The target is an HD domain protein from Archaea.

Target sequence: MDAKTKNAILLAAKTLLTDPTHDFSHAQRVERLCIKIAKTEKSADTSILFAASYLHDIGYSRDYEMHHSLGAKMAEKILKGCSFPKEKIPAVCSCISKHRFSTAHKGETIEEKILQDADKLDSMGAIGIARCYYWTGQRKLPLQIAHAHFPEKLLKLSSLMNTKEGKKIAKERHAYMQKFLAILD

Starting minibinder: QKYSLAELLYVYLSYRQAKRKGLPPDSKELRIAEDFGFKSIEDFVKALEKNPEFRKLWREFKSFP

A model of the two together, with the target as the first chain:
Amino acid sequence: MDAKTKNAILLAAKTLLTDPTHDFSHAQRVERLCIKIAKTEKSADTSILFAASYLHDIGYSRDYEMHHSLGAKMAEKILKGCSFPKEKIPAVCSCISKHRFSTAHKGETIEEKILQDADKLDSMGAIGIARCYYWTGQRKLPLQIAHAHFPEKLLKLSSLMNTKEGKKIAKERHAYMQKFLAILD
Amino acid sequence: QKYSLAELLYVYLSYRQAKRKGLPPDSKELRIAEDFGFKSIEDFVKALEKNPEFRKLWREFKSFP
């Protein structure tokens, strides 16, 4: 994928990712995790992963209930407006519409599986802990709400990985969170 | 109202944790449910899940991180 198309996607992400808990730096970490996982998954399309990583949360701040379907529609328009391969646009939109959290929901394509793993992994380990407390502090919620995220969601994510590399990284990040919680009392 | 949305979220999460552990509801949480006119914490929790403002906070909690 050429630099002009990459820069168009990056500019859209920087402009549209306005929620501080689902920001451009989150998209960057997700993209890096997608690359890492894709190294062990033959046939993964890196162009699809790049676009999906940066665009997956662009609908988040506008409507929570419909943000995945709205985000997919917004991504379609953005990708049609630049030199992104038109035949790959449906795959990117599918990744975005399916990335929405569901503890029982699994992607069907390898790109969908990788994106789901990468997004969940950014909610685990040291960065997951930091993001959890940041979210809580931004809403002026008591620390007990941040602590409750772990049994409600964060400690369940390791068992929901799709890929072998995703499972390996998740095991490490899960163990880190358990050590953190043991120190807290 | 008597209780902030944050307090109601704490009650909701506390109830869910107790249920996962097979423990009875906390007496404080039962009192809060009674203050809203419910005889059971289960009915109160179901009502919270349908309240538009609570649903928005709960969905944000569930989606994040």

All structures and changes in binding described here are computational predictions, and none was measured.

## Candidate 1: L13V and R16Q

Substituting L13V and R16Q in the binder's first helix was expected to reduce affinity. L13 had rested against the target's I145, A148 and E152, while R16 formed a salt bridge with E152. Valine is shorter and glutamine uncharged, so either could have loosened this patch, but the candidate could not be placed reliably on the target. The starting design remained the incumbent.

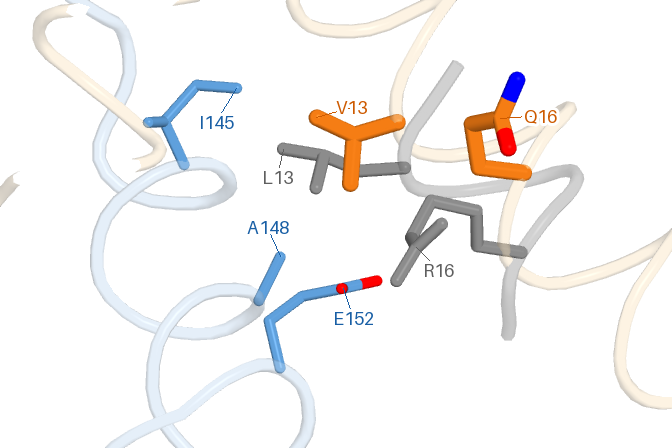
L13V and R16Q near the target's I145, A148 and E152, with old side chains in gray, new ones in orange and target residues in blue. In every panel, a dashed line is a polar contact in that particular model; the text counts only contacts that most of the models share.

## Candidate 2: F61Y

With F61Y, in the binder's fourth helix, computed binding went up. Phenylalanine had sat among the target's W135, I145, A148, H149 and E152. Tyrosine stayed against W135, I145 and H149 and made hydrogen bonds to the target backbone at I145 and H149. Its hydroxyl probably added a polar anchor while preserving the aromatic packing. This became the incumbent.

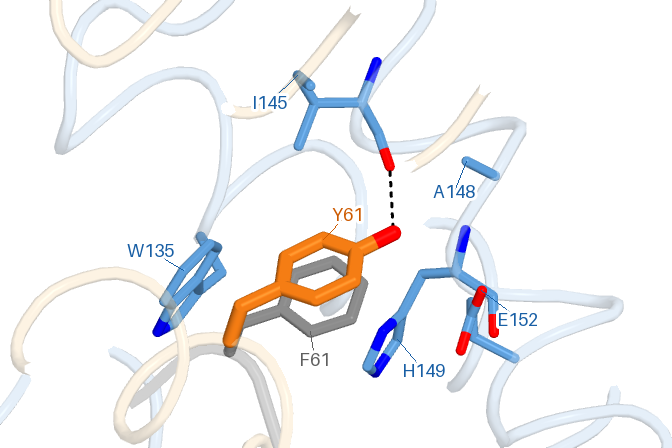
F61Y among the target's W135, I145, A148, H149 and E152.

## Candidate 3: E60V, K62Q and S63G

Three more substitutions in the fourth helix, E60V, K62Q and S63G, had a large positive predicted effect. Binder position 60 traded a salt bridge with the target's R139 for nonpolar contact with W135. The binder's K62 and S63 had both made backbone hydrogen bonds to the target's K153; now Q62 only grazed the target, and G63 bonded to the target's Y60.

Valine's fit against tryptophan and glycine's flexibility may both have helped, though their contributions could not be separated. All three substitutions were carried forward.

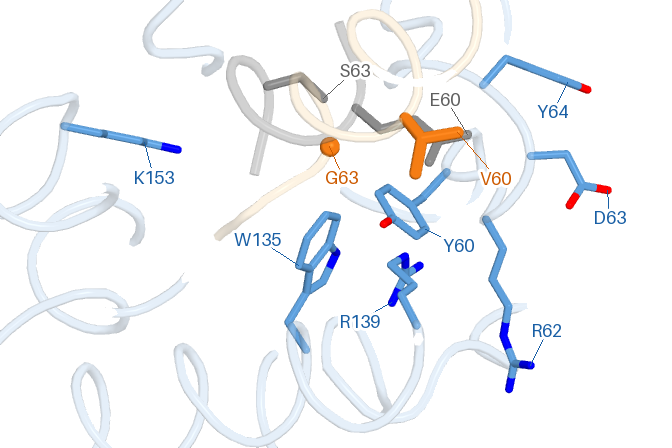
E60V and S63G with target residues including Y60, W135, R139 and K153.

## Candidate 4: S4T, Q17F and F64A

Combining S4T, Q17F and F64A left computed binding essentially unchanged. Binder position 4 had no lasting contact either way, and F17 leaned on the target's P151 as glutamine had. In the binder's tail, A64 lost the ring's contacts with the target's C132 and H149 but kept W135 and a backbone hydrogen bond to K153. The ring seemed dispensable, unless opposing effects had cancelled. The incumbent stayed.

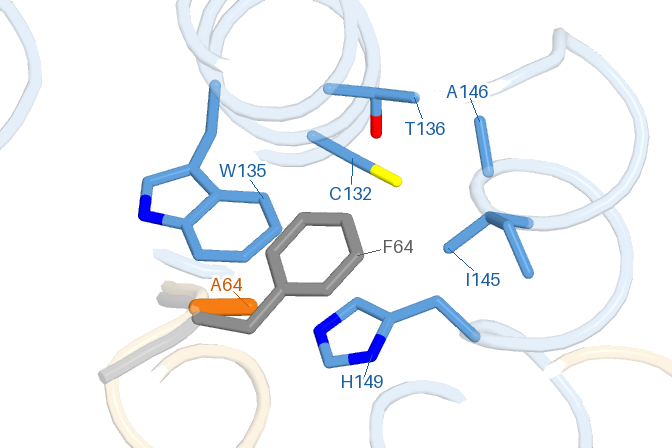
F64A beside the target's C132, W135 and H149.

## Candidate 5: R20E, V60T and F64Y

The candidate carrying R20E, V60T and F64Y ranked lower. In the first helix, R20 had made a salt bridge with the target's E152 and a hydrogen bond to the backbone of P151, despite lying near the positive K156. Glutamate paired with K156 instead, and the binder's R16 lost its packing against E152.

The binder's T60 and Y64 gained hydrogen bonds to the target's D63 and T136, respectively, yet the set was not kept. An acid near E152 may have been costly, as may burying new hydroxyls.

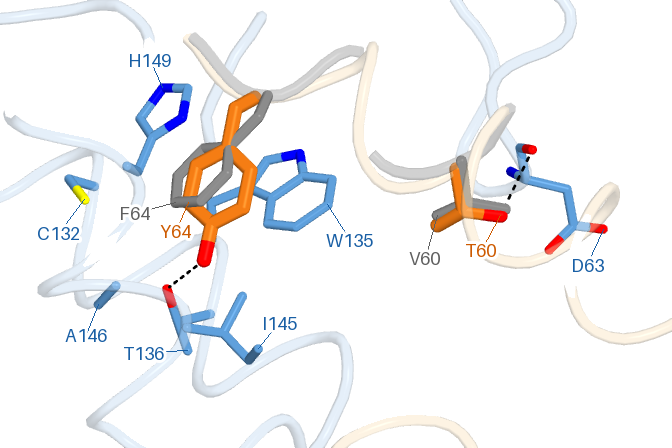
F64Y and V60T with target residues including D63, W135 and T136.

## Candidate 6: A6R, R59H and Y61Q

Computed binding fell steeply with A6R, R59H and Y61Q, and the candidate was dropped. In the incumbent, A6 touched the target's P142, R59 made a backbone hydrogen bond with the target's E65, and Y61 lay against H149 and E152. No trustworthy bound structure emerged. Losing the ring at 61 is a plausible cause, though a bulky arginine at 6 or the shorter histidine at 59 could also have mattered.

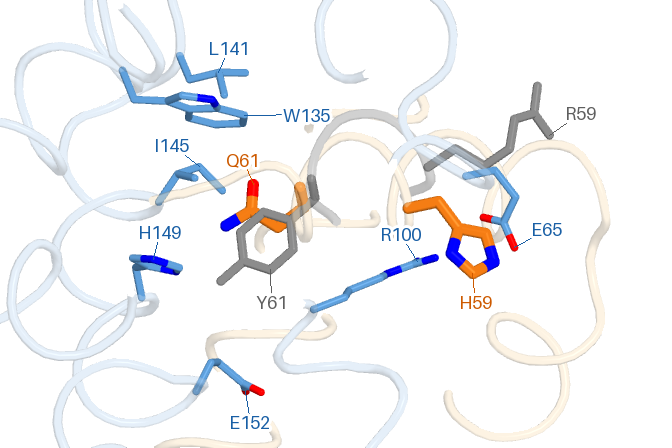
Y61Q and R59H with target residues including E65, W135, H149 and E152.

## Candidate 7: Y10W, W58N and P65N

Y10W, W58N and P65N together were strongly disfavored by the calculation. The binder's W10 kept the target's Q144 and I145 but lost A148, and position 58 had hardly touched the target to begin with. The terminal P65 had nestled against the target's H22, R131 and W135, with a backbone hydrogen bond to H149; asparagine moved to S123 and K153.

Proline's rigidity may have held the tail in place, and W58 may have supported the binder's own fold. None of the substitutions was retained.

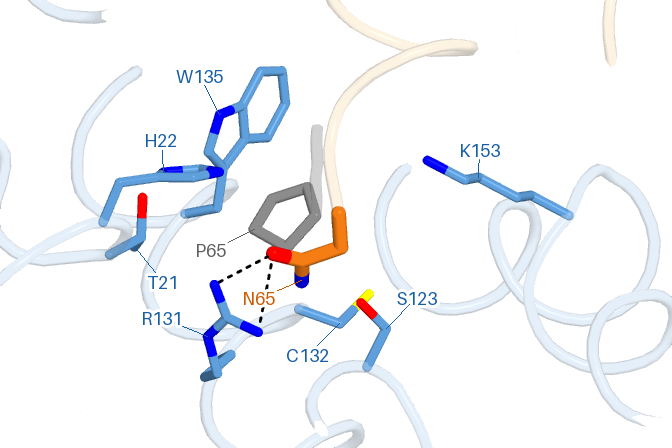
P65N with target residues including H22, S123, R131, W135 and K153.

## Candidate 8: R16K, R59K and P65M

R16K, R59K and P65M were expected to reduce affinity greatly, so the incumbent stood. Although lysine kept the charge, K16 lost the salt bridge and only brushed the target's E152, and K59 scarcely reached the target's E65. The binder's M65 lay along the target's S123, G128, R131 and C132, away from W135. Arginine's longer reach and broad charged group may suit these sites better, but the altered tail could equally explain the drop.

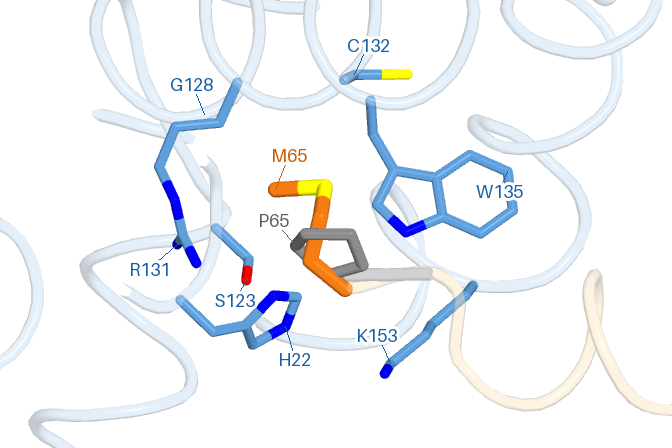
P65M among target residues including S123, G128, R131, C132 and W135.

## Candidate 9: R20W

On its own, R20W had a neutral predicted effect and was not adopted. Tryptophan gave up the bonds to the target's E152 and P151 and simply lay against K156. Relief from having two positive charges close together may have offset the loss. In any case, the salt bridge from binder position 20 appeared optional.

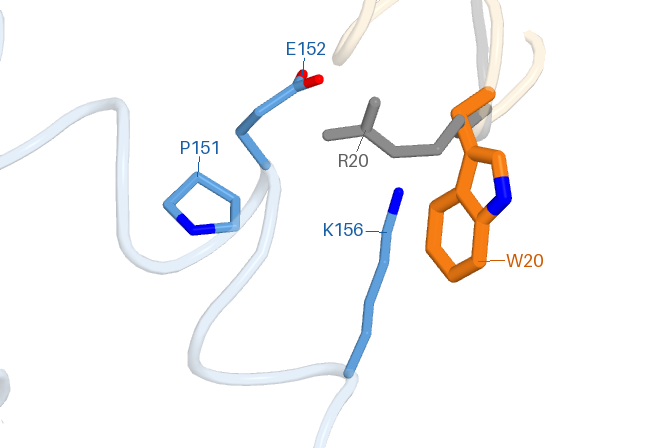
R20W beside the target's P151, E152 and K156.

## Candidate 10: R20Y, W58N and P65Q

The combination of R20Y, W58N and P65Q ranked far lower and was discarded. Its position on the target was too uncertain for new contacts to be read. Since binder position 20 had tolerated an aromatic residue, suspicion fell more on W58N and the loss of P65 from its place by the target's R131 and W135. Both positions had also changed in candidate 7, so their effects remained entangled.

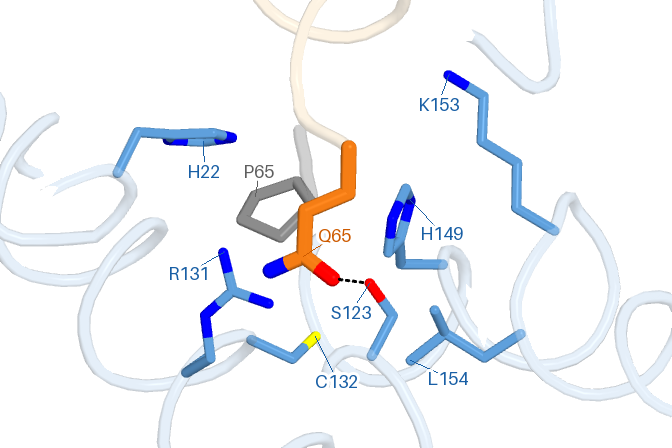
P65Q with target residues including H22, S123, R131 and K153.

## Candidate 11: E7D and F64A

Pairing E7D with F64A was expected to enhance affinity. Neither acid at binder position 7 made steady contact with the target. A64 gave up the target's C132 but kept W135, H149 and the backbone hydrogen bond to K153, while the binder's Y61 regained contact with W135.

A smaller residue at 64 may have let Y61 settle in. However, that contact had also returned in candidate 4 without a net gain, so the contacts did not fully explain the result. Both substitutions entered the incumbent.

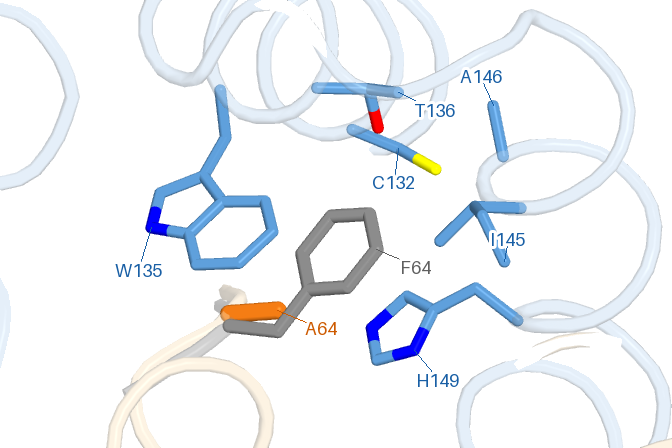
F64A with target residues including C132, W135, I145 and H149.

## Candidate 12: Y10F

Removing a hydroxyl with Y10F made no appreciable difference to computed binding. The binder's F10 covered the target's Q144, I145 and A148 just as tyrosine had, suggesting that the ring did the work here. The incumbent kept Y10.

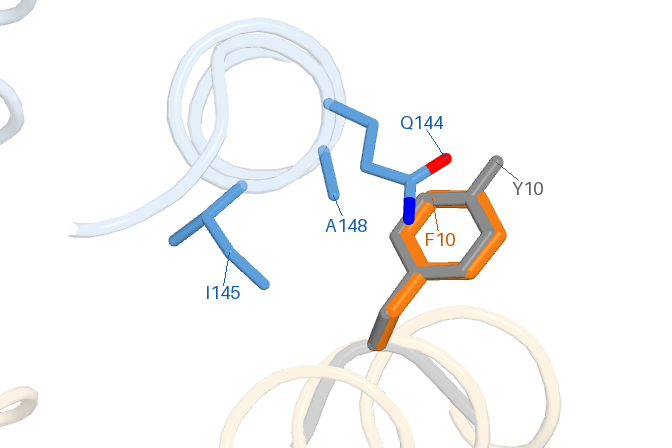
Y10F against the target's Q144, I145 and A148.

## Candidate 13: L9I and Y61K

For L9I with Y61K, the predicted effect was strongly negative. The binder's L9 had touched the target's I145, while Y61 fitted among W135, I145, H149 and E152 and hydrogen-bonded to H149. The candidate had no dependable binding geometry and was set aside. A flexible, charged lysine seems a poor match for that largely nonpolar site, echoing candidate 6, although L9I may have contributed.

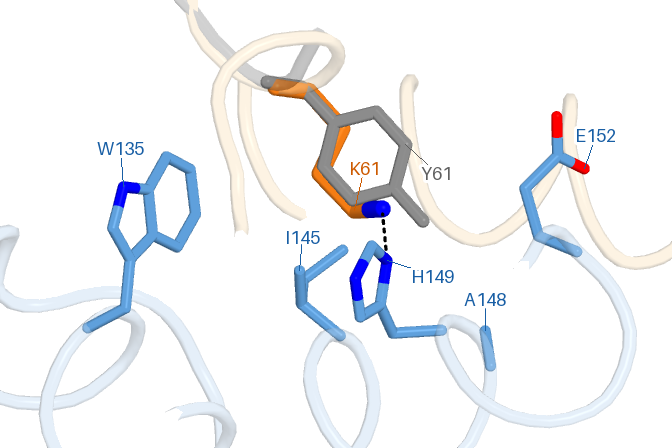
Y61K among the target's W135, I145, A148, H149 and E152.

## Candidate 14: L13Y

The single substitution L13Y sent computed binding sharply down and was not kept. Leucine had fitted against the target's A148 and E152; with tyrosine, the calculation found no convincing arrangement of the complex. The ring was probably too large for the space. Together with candidate 1, where valine was one of two changes, this suggested a site closely matched to leucine.

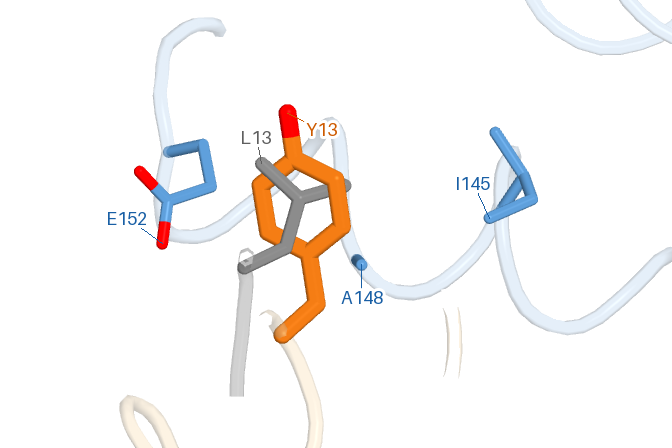
L13Y near the target's I145, A148 and E152.

## Candidate 15: R20D and A64W

R20D and A64W were heavily disfavored by the calculation. Like glutamate earlier, the binder's D20 paired with the target's K156 and abandoned E152 and P151. W64 added contact with the target's C132, but the neighboring G63 lost its hydrogen bond to the target's Y60. Crowding in the tail or an acid near E152 could have been responsible, and the incumbent held.

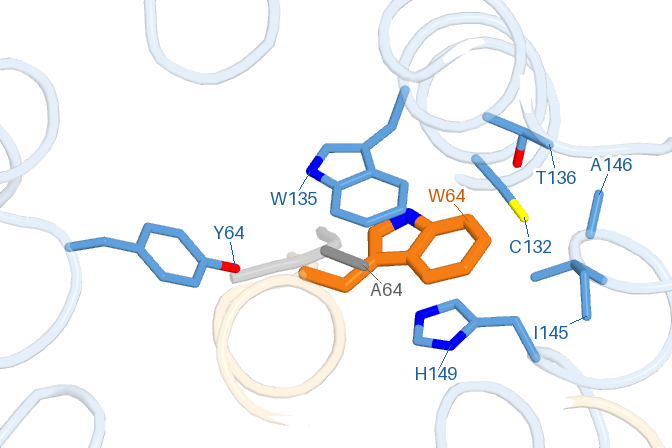
A64W with target residues including C132, W135 and H149.

## The best design and what the target favors

Candidate 11 was the best overall, carrying E7D, E60V, F61Y, K62Q, S63G and F64A. It ranked far higher than the starting design, and its interface was predicted with confidence.

Final sequence: QKYSLADLLYVYLSYRQAKRKGLPPDSKELRIAEDFGFKSIEDFVKALEKNPEFRKLWRVYQGAP

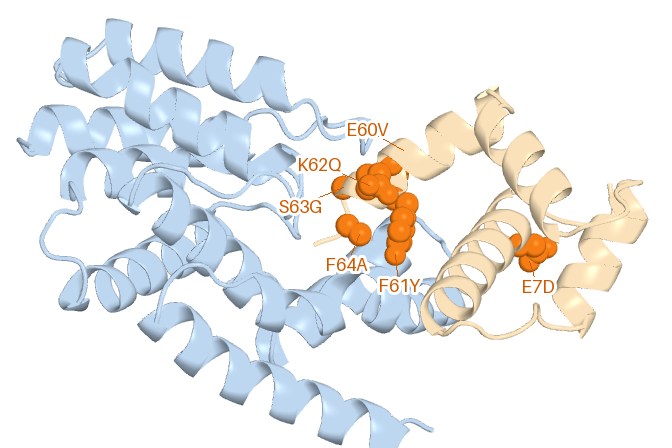
The final complex, with the target in pale blue, the binder in pale orange and side chains that differ from the start as orange spheres.

The predictions favor a binder that holds this target in two places. Along the target's I145 to E152, the first helix does best with leucine at 13, tyrosine or phenylalanine at 10, and arginine at 16 to pair with E152, supported by A6 and L9. Binder position 20 accepts arginine or tryptophan.

Around the target's W135 and H149, the calculations favor tyrosine at binder position 61, the only gain traced to a single substitution. Its preferred neighbors are a nonpolar valine at 60, glycine at 63, a small alanine at 64 and proline at 65, with R59 reaching the target's E65.

The clearest thing to avoid is tyrosine at binder position 13. Evidence from combined substitutions also argues against glutamine or lysine at 61, acids at 20, rings larger than phenylalanine at 64, and replacing R16, W58, R59 or P65.